Client: The target is an OmpR/PhoB-type domain-containing protein from Paenibacillus: MNEHKIYLRENCFIDFKKSIFMKKDLPCALTQNEIRLLELLTANSGQIVTYTALLAIFYDEIESRNLHVHMSRLRKKIEEVPRKPINLLSVRGIGYILVVQDPEIQRCAK

The starting nanobody, numbered sequentially, is: DVQLQESGGGLVQAGGSLRLSCAASGSISRFYLMGWWRQAPGKEREFVARIFLNGSTALADSVKGRFTISIDSAENTLALQMNRLKPEDTAVYYCFAVLSDAYWGQGTQVTVSS

Consultant: The structures, and every verdict on whether a change helps or hurts binding, are computed rather than measured.

Client: Could you estimate whether F96Y in the nanobody strengthens, weakens or preserves binding?

Consultant: Weakens it greatly, by this estimate. F96, in CDR3, only grazes the target's A56, yet with tyrosine no reliable binding arrangement emerges. The added hydroxyl may be hard to accommodate, but that faint contact doesn't explain the loss. The starting design remains the baseline.

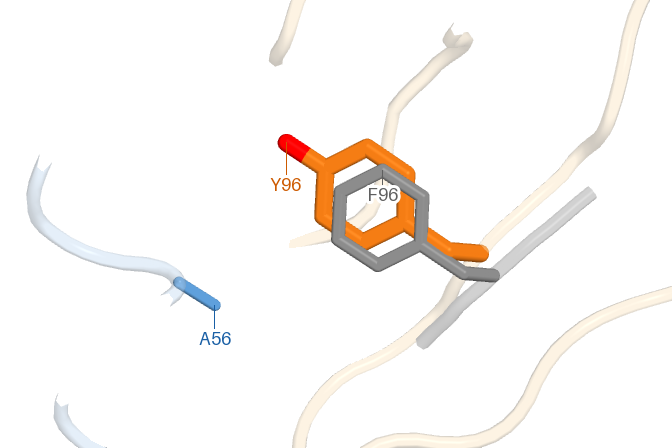
F96Y beside target A56, with the old side chain gray, the new one orange and the target's residues blue. In every panel, a dashed line is a polar contact in that particular model; the discussion ignores those that don't recur across predictions.

Client: Does D101S tend to improve or spoil binding?

Consultant: It is predicted to spoil it, so D101 stays. This CDR3 aspartate lies against the target's T50 and hydrogen-bonds to it. Serine merely brushes target T50 and A53, apparently giving up that grip with nothing in return.

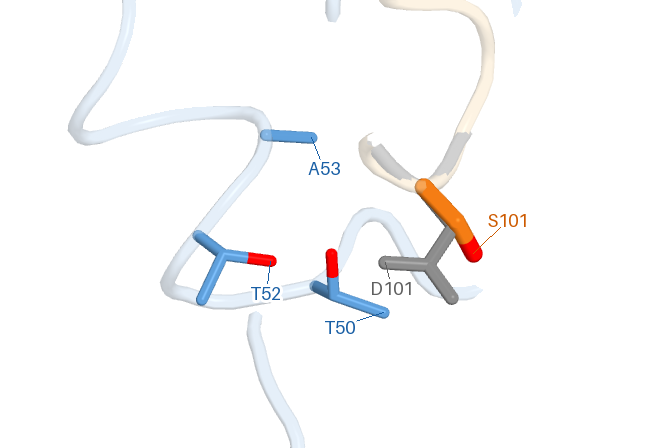
D101S with target T50, T52 and A53.

Client: Briefly: S56D and binding?

Consultant: Improves it, as modelled, and it joins the baseline. In CDR2, S56 hardly reaches the target's R36, whereas aspartate forms a salt bridge with it. Pairing opposite charges probably accounts for the gain.

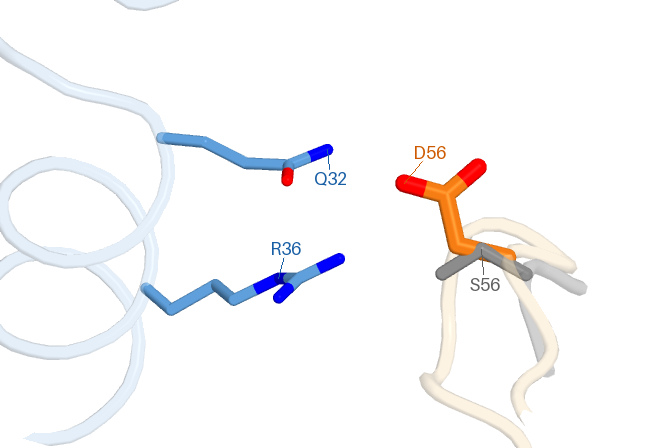
S56D with target Q32 and R36.

Client: What is your best estimate for F52Y: stronger, weaker or unchanged?

Consultant: Much weaker, by this estimate, so it is dropped. Either ring at this CDR2 position rests on the target's R36. With tyrosine, though, binder Y32 stops packing against that arginine, and binder L33 comes away from target A56 and I57. The hydroxyl seems to unsettle neighbouring CDR1.

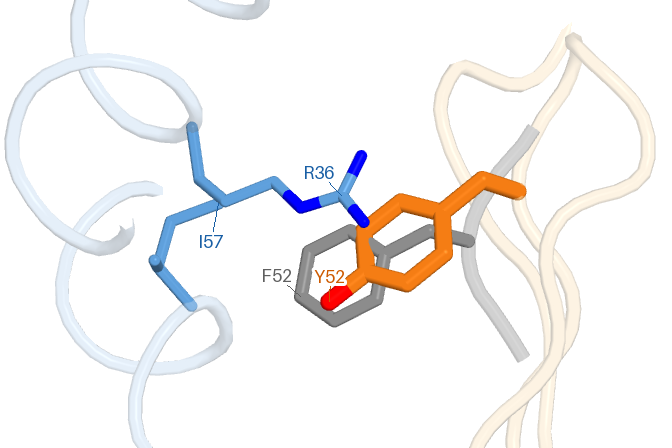
F52Y with target R36 and I57.

Client: Would L33P+A58Y improve or spoil binding?

Consultant: It is expected to spoil it badly, and neither change is kept. In CDR1, proline largely gives up leucine's hydrophobic contact with target A56 and I57. In CDR2, position 58 trades target D60 for Y59. Binder S100 gains a backbone hydrogen bond to target N44, but binder Y32 loses its bond to the backbone of target R36. Proline may distort CDR1, though this step can't separate the changes.

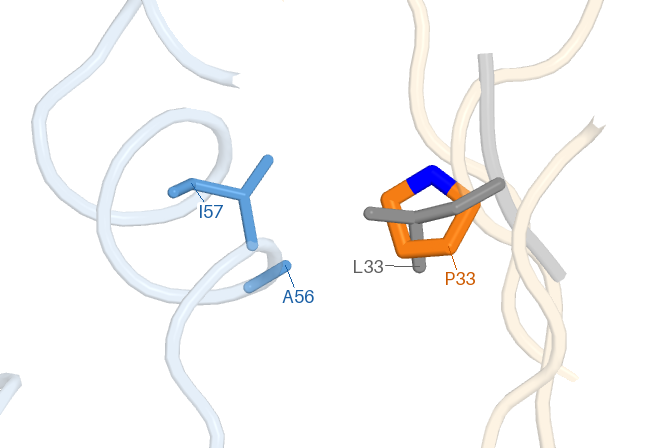
L33P with target A56 and I57.

Client: And L99K+A102E?

Consultant: Impairs predicted binding severely, so the baseline stands. In CDR3, K99 adds a backbone hydrogen bond to target N44, which leucine only skims. E102 keeps alanine's contact with target T52 and hydrogen-bonds to target T50, while binder D101 loses its own bond there. Binder R50 also gains a bond to the backbone of target A56. The adjacent carboxylates may compete, but the new bonds make so large a loss hard to explain.

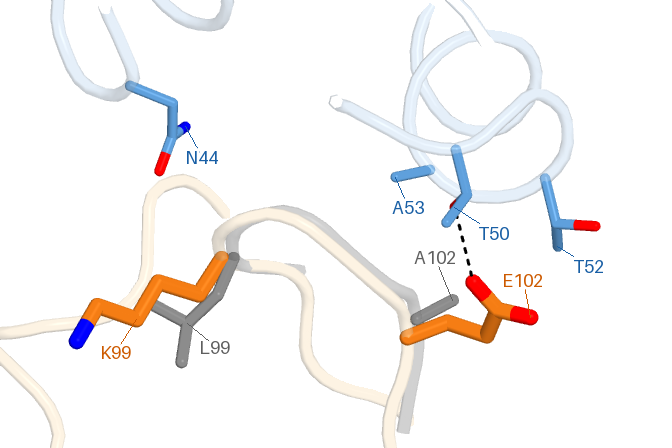
L99K+A102E with target N44, T50, T52 and A53.

Client: Does S100I+D101V strengthen, weaken or preserve binding?

Consultant: Weakens it sharply, by this estimate, and both are discarded. In the baseline, binder S100 touches target N44 and pairs backbone to backbone with target T50, which binder D101 also hydrogen-bonds. The variant has no dependable placement. Consecutive beta-branched residues might keep CDR3 from taking the shape that pairing needs.

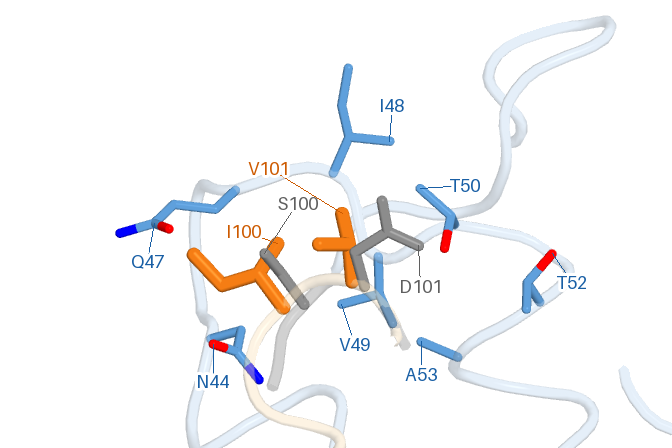
S100I+D101V with target N44, Q47, T50 and nearby residues.

Client: Does L99K alone tend to improve or spoil binding?

Consultant: It is predicted to improve it, and it enters the baseline. Like leucine, lysine only brushes target L40, N44 and A53, so the contacts offer no explanation. The result does suggest that the trouble with L99K+A102E comes from the glutamate, alone or in combination.

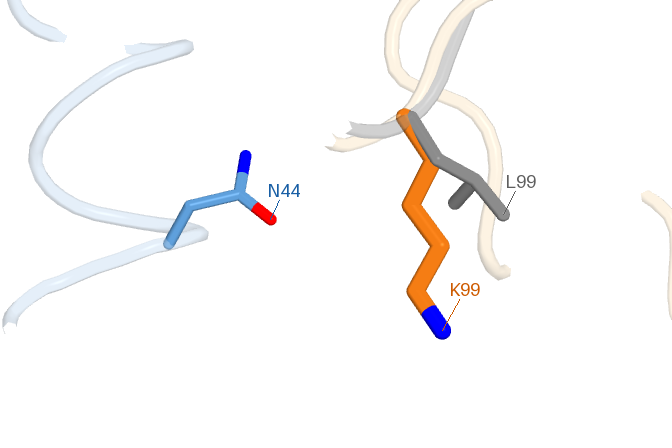
L99K with target N44.

Client: In short: D101Q+A102V and binding?

Consultant: Improves it, as computed, and both carry forward. Glutamine loses aspartate's hydrogen bond to target T50 and touches it only lightly. Valine covers target A53 as well as the T52 that alanine reaches, and binder F52 gains contact with target I57. Extra nonpolar packing may outweigh the lost bond, although neither change is tested alone.

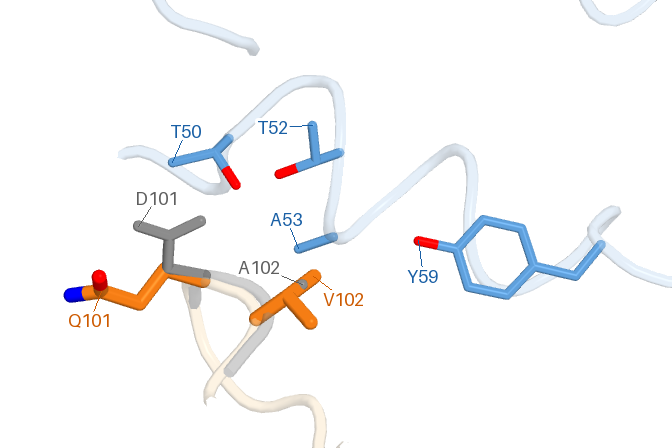
D101Q+A102V with target T50, T52, A53 and Y59.

Client: Would you expect R50M to strengthen, weaken or preserve binding?

Consultant: I'd expect it to weaken it greatly, so arginine stays. Although close to the target's like-charged R36, this CDR2 residue hydrogen-bonds to the backbone of target I57 and forms a salt bridge with target D60. Methionine can replace neither interaction, which may be why no convincing complex appears.

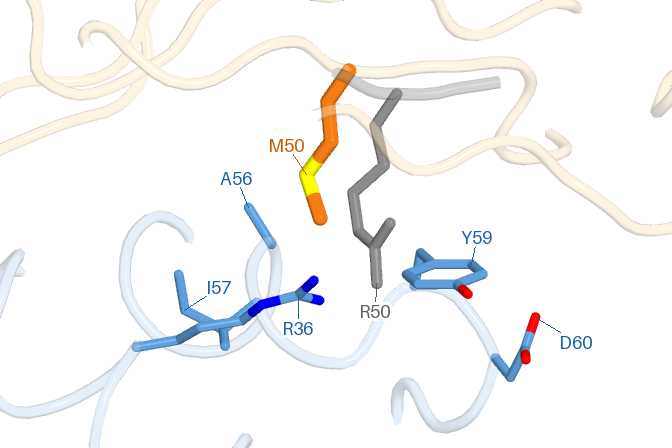
R50M with target R36, I57, D60 and nearby residues.

Client: Is L33Q+S100T likely to improve or spoil binding?

Consultant: The prediction is that it spoils it badly, leaving the baseline as it is. Binder L33 sits against target A56, and the backbone of binder S100 bonds to target T50. The variant can't be placed reliably. A polar amide on a hydrophobic patch could be responsible, as could branching beside the bonded backbone.

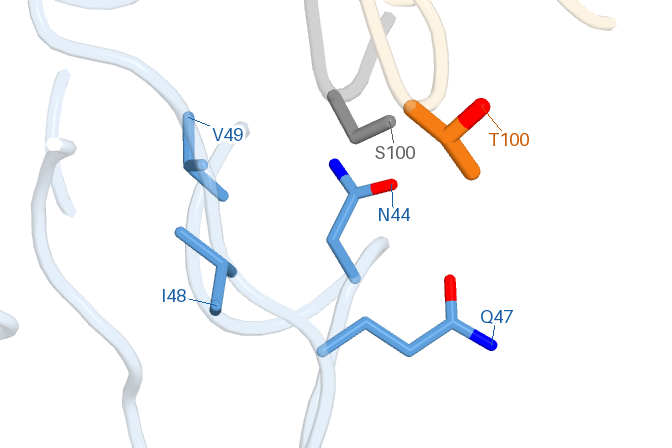
S100T with target N44, Q47, I48 and V49.

Client: Briefly: S100P?

Consultant: Impairs modelled binding severely, and it is set aside. No trustworthy complex results. Proline lacks a backbone amide hydrogen and restricts the chain's shape, either of which could break the pairing with target T50.

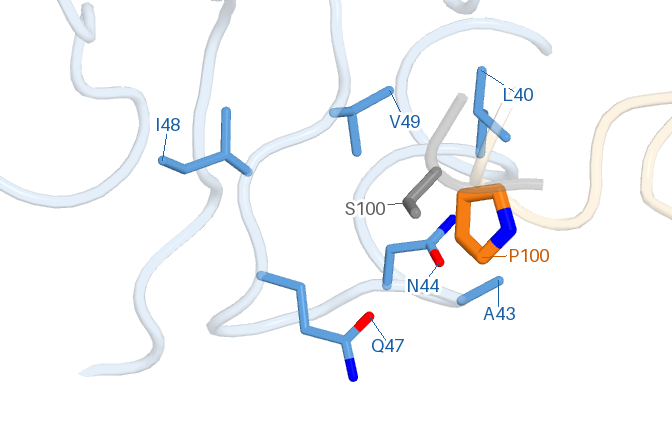
S100P laid onto the baseline's pose, with target N44, Q47, V49 and nearby residues.

Client: What is your estimate for R50N+F52I+V98W+S100W?

Consultant: Far weaker binding, by this estimate, so none is retained. The changes disturb CDR2, where R50 engages target I57 and D60 and F52 leans on target R36 and I57. They also add bulky rings to CDR3, where V98 fits against target L40 and A53 and S100 bonds to target T50. With no settled arrangement for the variant, the blame can't be assigned.

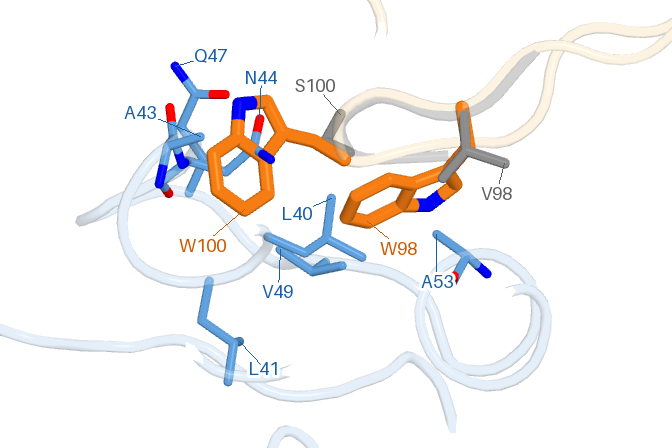
V98W+S100W laid onto the baseline's pose, with target L40, N44, A53 and nearby residues.

Client: Does A58N tend to improve or spoil binding?

Consultant: It seems to do neither in the prediction, so the baseline keeps A58. Alanine rests on target D60, while asparagine just grazes target R36. Binder R50 gains a bond to the backbone of target A56, but binder L33, F52 and F96 lose their packing on target A56, I57 and Y59, respectively. These shifts may roughly cancel.

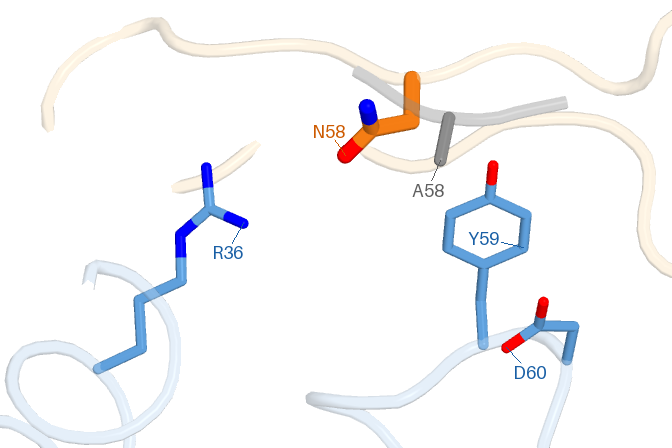
A58N with target R36, Y59 and D60.

Client: L33F and binding?

Consultant: Impairs it heavily, as modelled, so leucine stays. Phenylalanine reaches target I57 in addition to A56, but binder F52 loses its contact with that isoleucine, and binder D56 loses its salt bridge to target R36. The larger ring probably crowds CDR2.

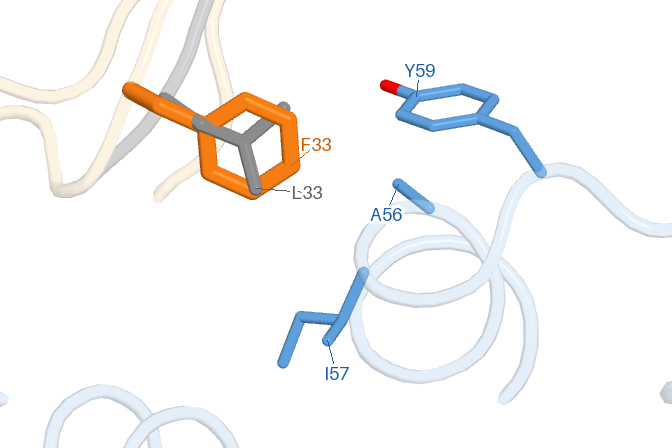
L33F with target A56, I57 and Y59.

Client: Could you estimate whether R50Y strengthens, weakens or preserves binding?

Consultant: Weakens it greatly, by this estimate, and it isn't adopted. As with methionine, no credible bound arrangement emerges. Tyrosine can donate a hydrogen bond but cannot form arginine's salt bridge with target D60, which suggests that positive charge matters here.

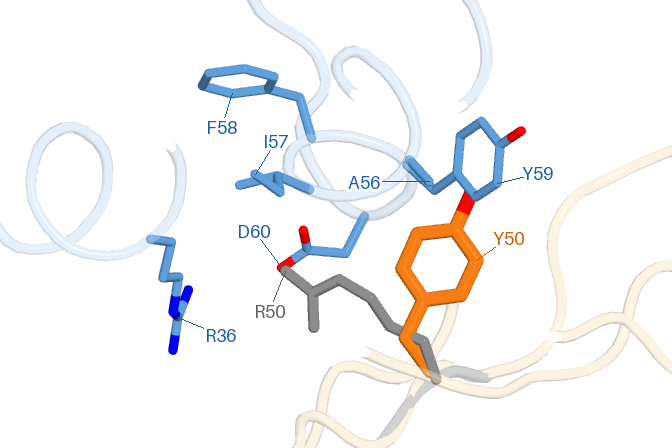
R50Y laid onto the baseline's pose, with target R36, I57, D60 and nearby residues.

Client: Would R30S+L53N+A58K+S100L improve or spoil binding?

Consultant: It is predicted to improve it, and it becomes the baseline. Positions 30 in CDR1 and 53 in CDR2 make no lasting target contact before or after. K58 keeps alanine's contact with target D60 and adds a hydrogen bond to its backbone. L100 preserves the backbone bonds to target T50 while settling against target N44 and Q47.

Binder R50 gains a salt bridge with target E61, though binder F52, V98 and V102 lose their packing on target I57, L40 and A53, respectively. K58 and L100 are plausible contributors, but this step isolates no single change.

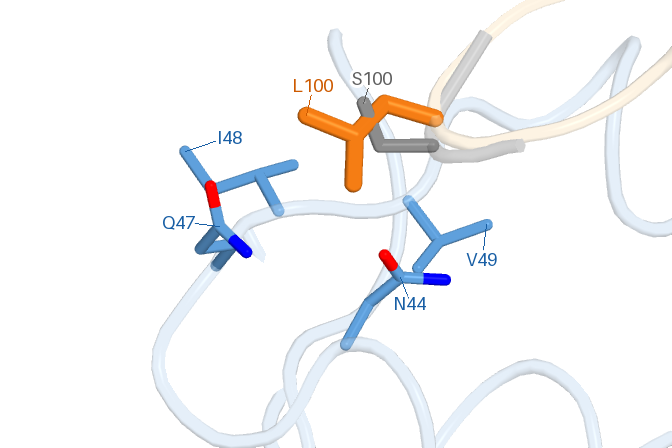
S100L with target N44, Q47, I48 and V49.

Client: Which design comes out best overall?

Consultant: The one carrying R30S+L53N+S56D+A58K+L99K+S100L+D101Q+A102V. It is predicted to bind far better than the start, with a confidently modelled interface. Its sequence is: DVQLQESGGGLVQAGGSLRLSCAASGSISSFYLMGWWRQAPGKEREFVARIFNNGDTKLADSVKGRFTISIDSAENTLALQMNRLKPEDTAVYYCFAVKLQVYWGQGTQVTVSS

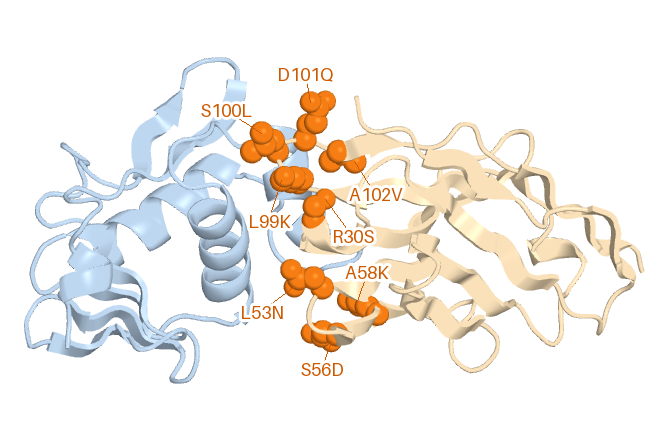
The final complex, with the target pale blue, the binder pale orange and the side chains that differ from the start as orange spheres.

Client: What does this target want from a binder?

Consultant: The predictions favor an aromatic core. Binder Y32 lies against target R36, E39, L40 and I57, hydrogen-bonding to E39 and the R36 backbone. Binder F52 also rests on target R36, while binder F96 and framework residues W37 and F47 gather around target Y59.

In CDR2 they favor complementary charge: arginine at 50 for the target's acidic D60 and E61, possibly helped by lysine at 58. Aspartate at 56 helps when introduced, although its salt bridge to target R36 isn't among the final contacts.

In CDR3 they favor backbone pairing between position 100 and target T50, which serine and leucine both allow. Compact valines at 98 and 102 meet target A53 and T52, glutamine at 101 works alongside V102, and lysine is preferred to leucine at 99 for unclear reasons.

They argue against tyrosine at binder positions 52 and 96, uncharged replacements for R50, phenylalanine in place of L33, proline at 100 and serine at 101. Proline or glutamine at 33, beta-branched residues or tryptophan at 100, and glutamate at 102 also look risky, though they appear only alongside other changes.